Interviewer: The target is an Spx/MgsR family transcriptional regulator from Bacillota: MALLFIEYPKCSTCQKAKRWLDSRAIAYEDRHIVEENPTEEELTAWIQKSGMPIKKFWNTSGQLYRQMELSRKLPEMSLEDQIKLLSTNGMLCKRPILVGEDFVLTGFREKEWEERISR

The starting design is an 88-residue minibinder: GEHEELSSEELYRLIEREFEAFMDEALKNLKGAFRAAKRYYRKIAKYLSKEERKDFEEILAQYRKTGDHSNFYDSMGQFFDDLAEEYQ

Folding the sequences together gives this model.
Amino acid sequence: MALLFIEYPKCSTCQKAKRWLDSRAIAYEDRHIVEENPTEEELTAWIQKSGMPIKKFWNTSGQLYRQMELSRKLPEMSLEDQIKLLSTNGMLCKRPILVGEDFVLTGFREKEWEERISR
Amino acid sequence: GEHEELSSEELYRLIEREFEAFMDEALKNLKGAFRAAKRYYRKIAKYLSKEERKDFEEILAQYRKTGDHSNFYDSMGQFFDDLAEEYQ
């Protein structure tokens, strides 16, 4: 199965990750995180598959995240309500997101990506 | 010569402090984010790896080409956030 690479083209971290994937000739489907933002169903499945806390899916440094005061509000929200909110706008999502058959990663950490994609 | 290097914990705290200060200032004035980023970065730059310093410079270069204040804020925010995570 092909990898799904969900990213924001203007984001420098996404650009770095894309160059890394391309330099290793790794095949992936490229998806725009704002124009084709993650759905509730996708986020539910990805969070479960990833084994990571939902915090790893939030763009905590993002302008929108901070303007909405989410650091204060999220601790009082259910997981279900967080997923609904996260699905409303791709700029709220940590990027890039890499979805594989048996893993999901958020953000780009070369060592982590190397371990999960290495064969 | 002296070993003025910070421990991982001390570096994490310094990066977090400068990161939050940058974000607070820049959110109030996005047009000033470029100048603010350089000011706060100078306080931590000597503790960063060559690759980390290159990543910072690429974000600056992108801004110089585009003039996009909003994108610069988000990119720089992620840069600082990723740095803090590295030393956490």
């Amino acid at each position: 199965m092909a990898l799904l690479f969900i990213e924001y083209p203007k984001c420098s971290t996404c650009q770095k990750a894309k160059r890394w994937l391309d330099s290793r000739a790794i095949a992936y489907e490229d998806r725009h995180i704002v124009e084709e933002n993650p759905t509730e169903e996708e986020l539910t499945a990805w969070i479960q598959k990833s084994g990571m806390p939902i915090k790893k899916f939030w763009n905590t440094s993002g302008q929108l995240y901070r303007q909405m005061e989410l650091s204060r509000k999220l601790p009082e929200m259910s997981l279900e309500d967080q997923i609904k909110l996260l699905s409303t706008n791709g700029m709220l999502c940590k990027r890039p997101i890499l979805v594989g058959e048996d893993f999901v990663l958020t953000g780009f950490r070369e060592k982590e990506w190397e371990e999960r994609i290495s064969r | 010569g002296e070993h003025e290097e910070l421990s991982s914990e001390e570096l994490y705290r310094l990066i977090e402090r400068e990161f939050e200060a940058f974000m607070d200032e820049a959110l109030k004035n996005l047009k000033g984010a470029f100048r603010a980023a350089k000011r706060y970065y100078r306080k931590i730059a000597k503790y960063l790896s060559k690759e980390e310093r290159k990543d910072f410079e690429e974000i600056l270069a992108q801004y110089r080409k585009t003039g996009d204040h909003s994108n610069f804020y988000d990119s720089m925010g992620q840069f600082f956030d990723d740095l803090a995570e590295e030393y956490q």

How does it sit?

Designer: Every structure and binding outcome here is computed, not measured. The binder's fourth helix lies against target loops around Lys10, Ser61 and Lys94. Its third helix offers acidic side chains to target Lys16 and Arg19, while its first meets target Ser61 and Arg66.

Interviewer: In the binder, is glutamate in place of Asp55, with proline in place of Asp68, bad news?

Designer: Yes, predicted binding is far worse. Asp55 forms a salt bridge with target Lys16, and Asp68, in a loop, with target Lys10. Afterwards the binder has no reliable placement. Proline may distort the loop, but either substitution could be responsible.

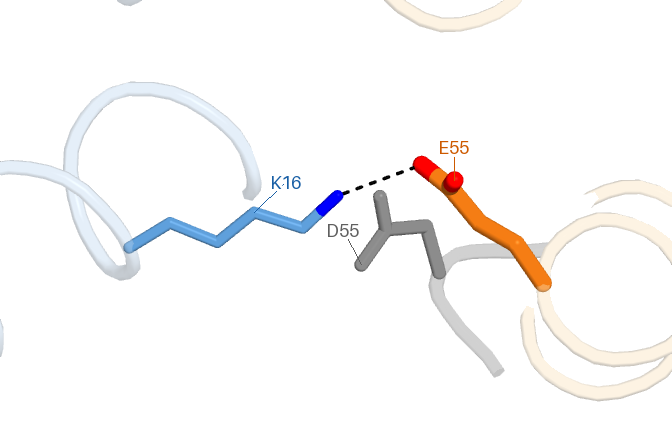
Glutamate in place of Asp55 near target Lys16, with the old side chain gray, the new orange and target residues blue. Here and below, any dashes link polar atoms that lie close in one sampled model; the text counts only contacts that most of the models share.

Interviewer: Would you expect serine in place of Arg13, with asparagine in place of Asp74, to help engagement?

Designer: Yes, it should help, and this becomes the incumbent, the design that trials build on. Position 13 makes no lasting contact either way. On the fourth helix, Asn74 hydrogen-bonds to target Gln63's backbone, as aspartate does. A neutral amide may be easier to bury, but the contacts don't explain the gain.

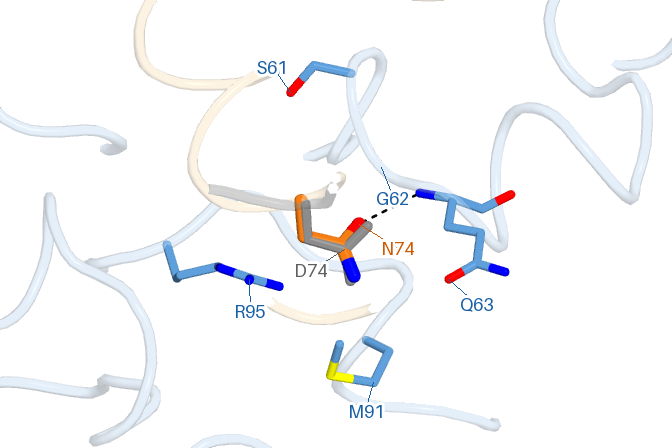
Asparagine in place of Asp74, near target Gly62 and Gln63.

Interviewer: Is tryptophan in place of Asp55, with tyrosine in place of Asn74, an upgrade?

Designer: No, a large predicted downgrade. Compact partners for target Lys16 and Gln63 give way to bulky rings, and no convincing arrangement emerges. Crowding is plausible at either site.

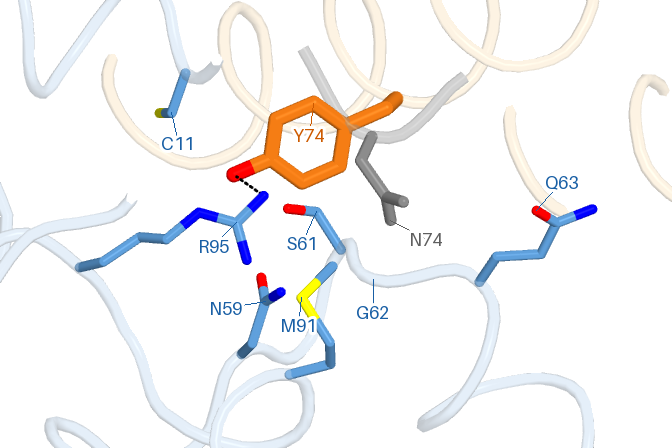
Tyrosine in place of Asn74, near target Gln63, Met91 and Arg95.

Interviewer: Characterise the effect of tyrosine in place of Asn71, with histidine in place of Tyr73.

Designer: Unfavourable: modelled binding suffers. On the fourth helix, Tyr71 rests against target Lys10 and Ser12 but lacks asparagine's hydrogen bond to the Lys10 backbone. His73 only grazes target Gln63, where tyrosine packs. Other contacts shift too, so the cause is uncertain.

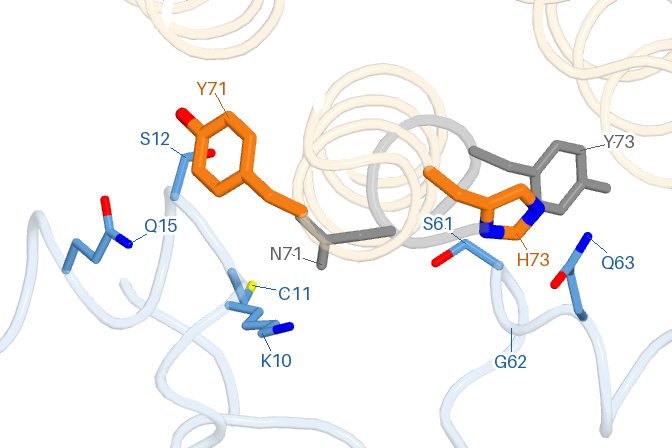
Tyrosine in place of Asn71 and histidine in place of Tyr73, near target Lys10 and Gln63.

Interviewer: Is glutamate in place of Gln62, with aspartate in place of Glu86, bad news?

Designer: Yes, predicted binding worsens. Third-helix Gln62 hydrogen-bonds to target Lys10's backbone. Glutamate loses that contact, probably because it cannot donate a hydrogen bond. Asp86 turns a faint contact with target Arg109 into a salt bridge, apparently without compensating.

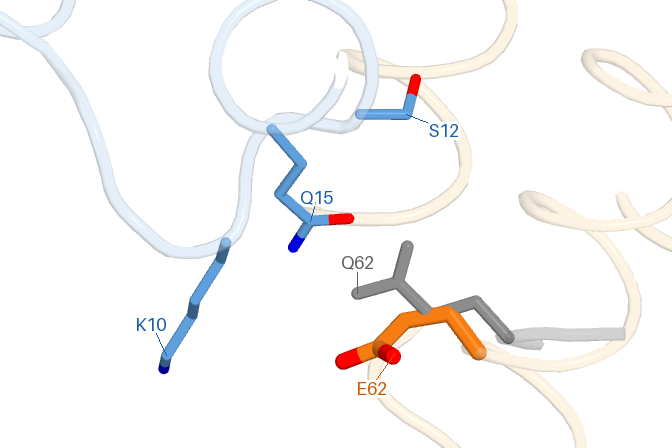
Glutamate in place of Gln62, near target Lys10, Ser12 and Gln15.

Interviewer: Would you expect glutamate in place of Asp81 to help?

Designer: Yes, it should, and it joins the incumbent. This fourth-helix residue keeps its salt bridge with target Lys94, gains hydrogen bonds to target Thr60 and Ser61, and nestles against the latter. The extra methylene probably supplies the reach. The gain comes despite binder Glu85 losing its bridge to target Lys56.

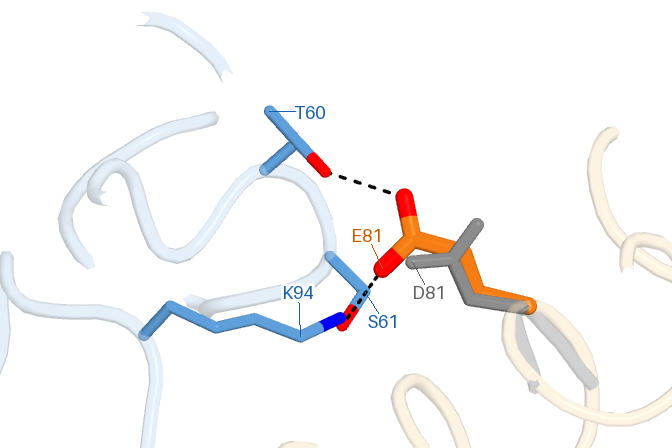
Glutamate in place of Asp81, near target Thr60, Ser61 and Lys94.

Interviewer: Is serine in place of Asp24, with glutamine in place of Glu51, an upgrade?

Designer: No, more of a predicted sidegrade, so neither is kept. In the incumbent, these residues only brush target Arg66 and Lys16, respectively. Losing such faint contacts appears to cost little.

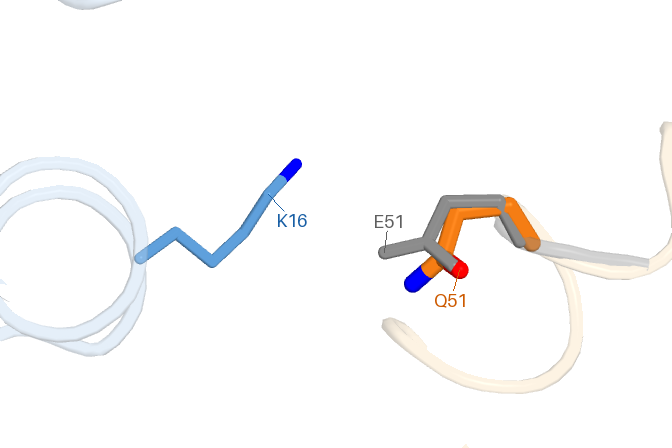
Glutamine in place of Glu51, near target Lys16.

Interviewer: Characterise threonine in place of Ser70, with leucine in place of Asn74.

Designer: Strongly unfavourable for predicted binding. Both original residues hydrogen-bond to target Gln63, and the altered binder finds no dependable position. Leucine's side chain cannot hydrogen-bond, and threonine's extra methyl might crowd the site.

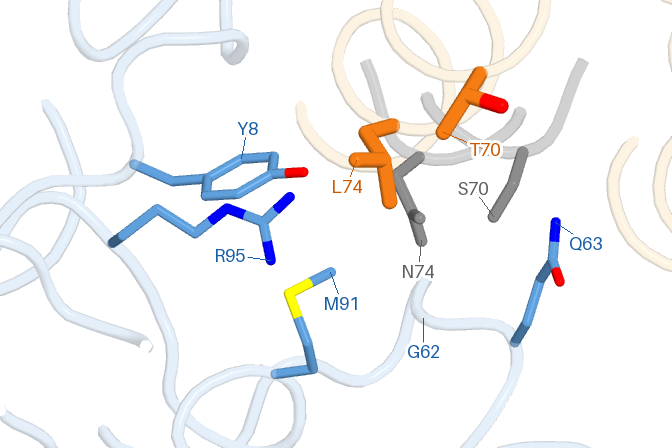
Leucine in place of Asn74 and threonine in place of Ser70, near target Tyr8 and Gln63.

Interviewer: Is phenylalanine in place of Leu27, with asparagine in place of Ser75, bad news?

Designer: No, it's good news for predicted binding, and both enter the incumbent. On the first helix, Phe27 extends leucine's packing from target Arg66 to Gln67 as well. On the fourth, serine scarcely reaches the target, whereas Asn75 hydrogen-bonds to the backbones of target Lys10 and Ser12 and lies against Cys11 and Ser12. Either substitution may help by filling spare space. Binder Asp24 also takes over Glu20's bridge to target Arg66.

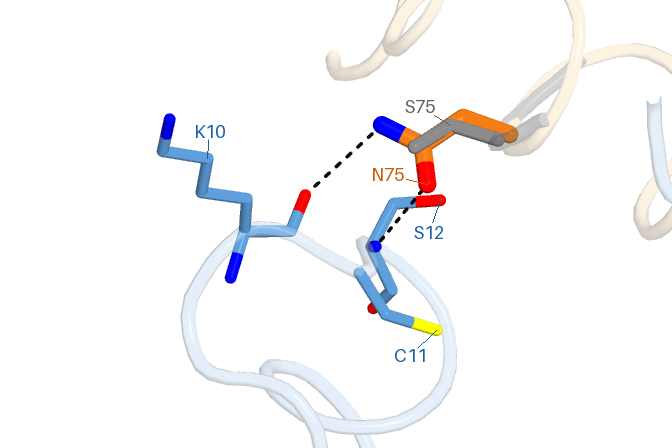
Asparagine in place of Ser75, near target Lys10, Cys11 and Ser12.

Interviewer: Would you expect tryptophan in place of Asn71, with tyrosine in place of Gln78, to help?

Designer: No, it should greatly hinder engagement. These fourth-helix amides bond to the target backbone at Lys10 and Arg95, respectively. With rings there, the binder cannot be placed confidently, perhaps because they hold the helix away.

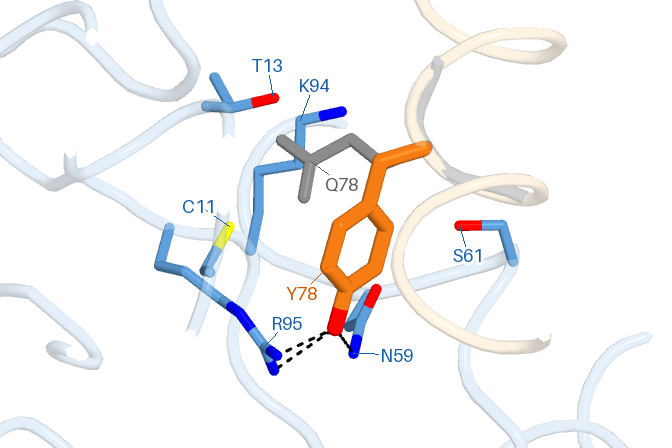
Tyrosine in place of Gln78, near target Thr13, Ser61 and Arg95.

Interviewer: Is serine in place of Thr66, with methionine in place of Gln78, an upgrade?

Designer: No, a modelled sidegrade, and the incumbent stays. Position 66 has no persistent contact either way. Met78 loses the bond to target Arg95 but packs against target Cys11 as well as Thr13, and its backbone still bonds to target Ser61. Flexible packing may offset the loss.

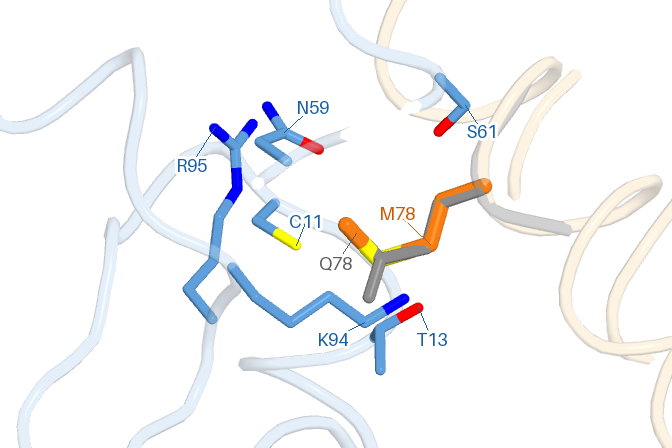
Methionine in place of Gln78, near target Cys11, Thr13 and Arg95.

Interviewer: Characterise glutamine in place of Glu51, with threonine in place of Asn74.

Designer: Unfavourable: computed binding suffers greatly. Thr74 loses the bond to target Gln63's backbone and merely skims its surroundings. Gln51 is tolerated in an earlier trial, which points toward threonine. However, Glu51 now has a salt bridge with target Lys16 to lose, so both may contribute.

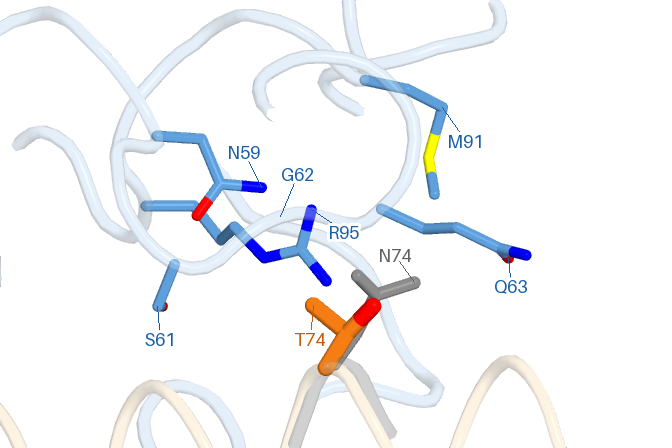
Threonine in place of Asn74, near target Ser61, Gly62 and Gln63.

Interviewer: Is tyrosine in place of Asn71, on its own, bad news?

Designer: Yes, predicted binding is far worse. The ring still lies against target Lys10, but the backbone hydrogen bond disappears. Binder Asn75 trades packing for a hydrogen bond at target Ser12, and binder Gln78 loses its packing against target Thr13. This suggests a small amide suits both the bond and the neighbouring fit.

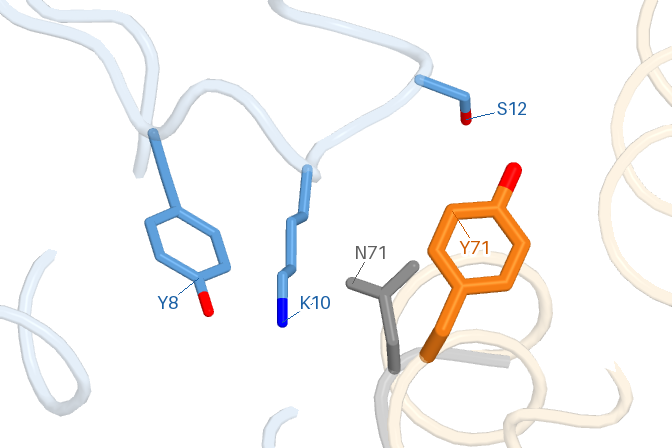
Tyrosine in place of Asn71, near target Tyr8, Lys10 and Ser12.

Interviewer: Would you expect arginine in place of Glu58, with leucine in place of Glu85, to help?

Designer: No, modelled engagement seems unaffected, and neither is kept. Third-helix Arg58 exchanges a salt bridge with target Arg19 for packing beside that like charge. Position 85 swaps a glancing contact with target Lys56 for one with target Arg109. Neither acid seems essential.

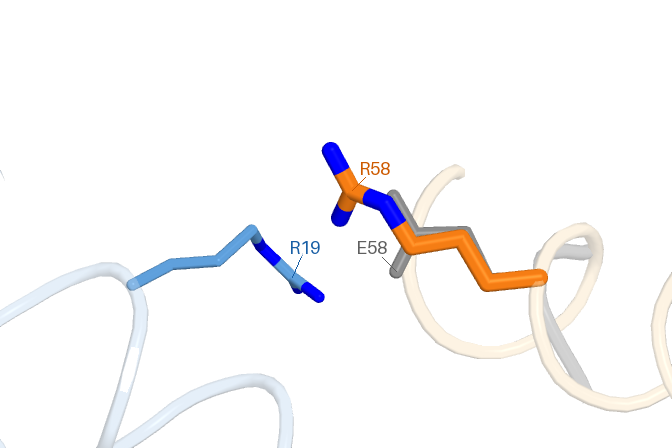
Arginine in place of Glu58, near target Arg19.

Interviewer: Is glutamate in place of Asp24 an upgrade?

Designer: No, a predicted sidegrade, so aspartate stays. Its salt bridge from the first helix to target Arg66 fades to a light touch, suggesting that this bridge contributes little.

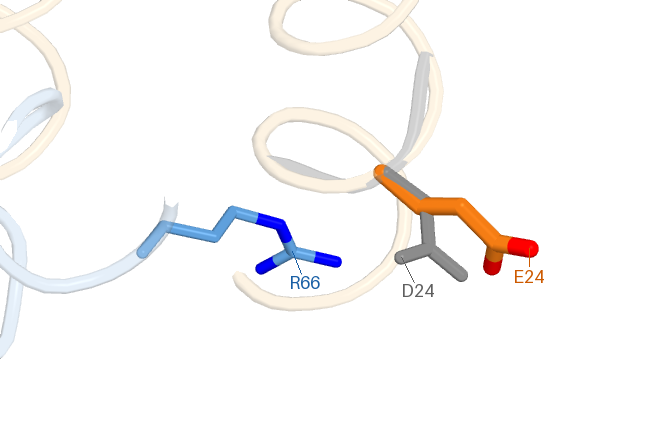
Glutamate in place of Asp24, near target Arg66.

Interviewer: Characterise tryptophan in place of Glu58, with glutamine in place of Gly77.

Designer: Very unfavourable for predicted binding, with no trustworthy placement. Glu58's bridge to target Arg19 appears dispensable, so bulk is the likelier problem. Fourth-helix Gly77 just grazes target Ser61 and may have no room for a side chain, though tryptophan could also interfere.

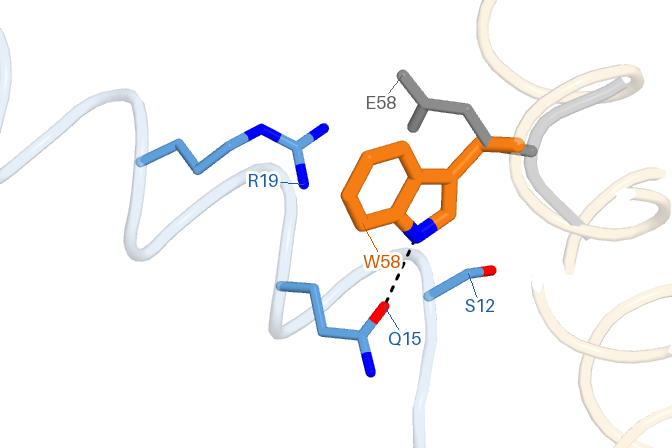
Tryptophan in place of Glu58, near target Ser12, Gln15 and Arg19.

Interviewer: Which design comes out best?

Designer: The one carrying Ser13, Phe27, Asn74, Asn75 and Glu81, predicted to bind far better than the start, with a confidently modelled interface: GEHEELSSEELYSLIEREFEAFMDEAFKNLKGAFRAAKRYYRKIAKYLSKEERKDFEEILAQYRKTGDHSNFYNNMGQFFEDLAEEYQ

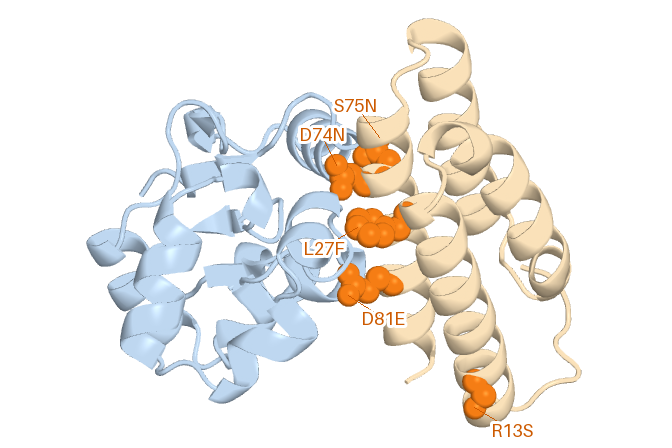
The final complex, with the target pale blue, the binder pale orange and side chains that differ from the start as orange spheres.

Interviewer: What does this target want from a binder?

Designer: The predictions favour a polar fourth helix that hydrogen-bonds to the target's backbone. That means asparagines at binder positions 71, 74 and 75, facing target Lys10, Ser12 and Gln63, probably supported by binder Gln62. Position 81 favours glutamate, long enough to link target Thr60, Ser61 and Lys94. Position 78 accepts flexible glutamine or methionine, and phenylalanine at 27 may add useful packing.

The salt bridges from binder positions 24 and 58 look negotiable. The predictions argue against aromatic rings at 71 and, less certainly because those substitutions come in pairs, against tyrosine, leucine or threonine at 74, added bulk at 77 and a ring at 78.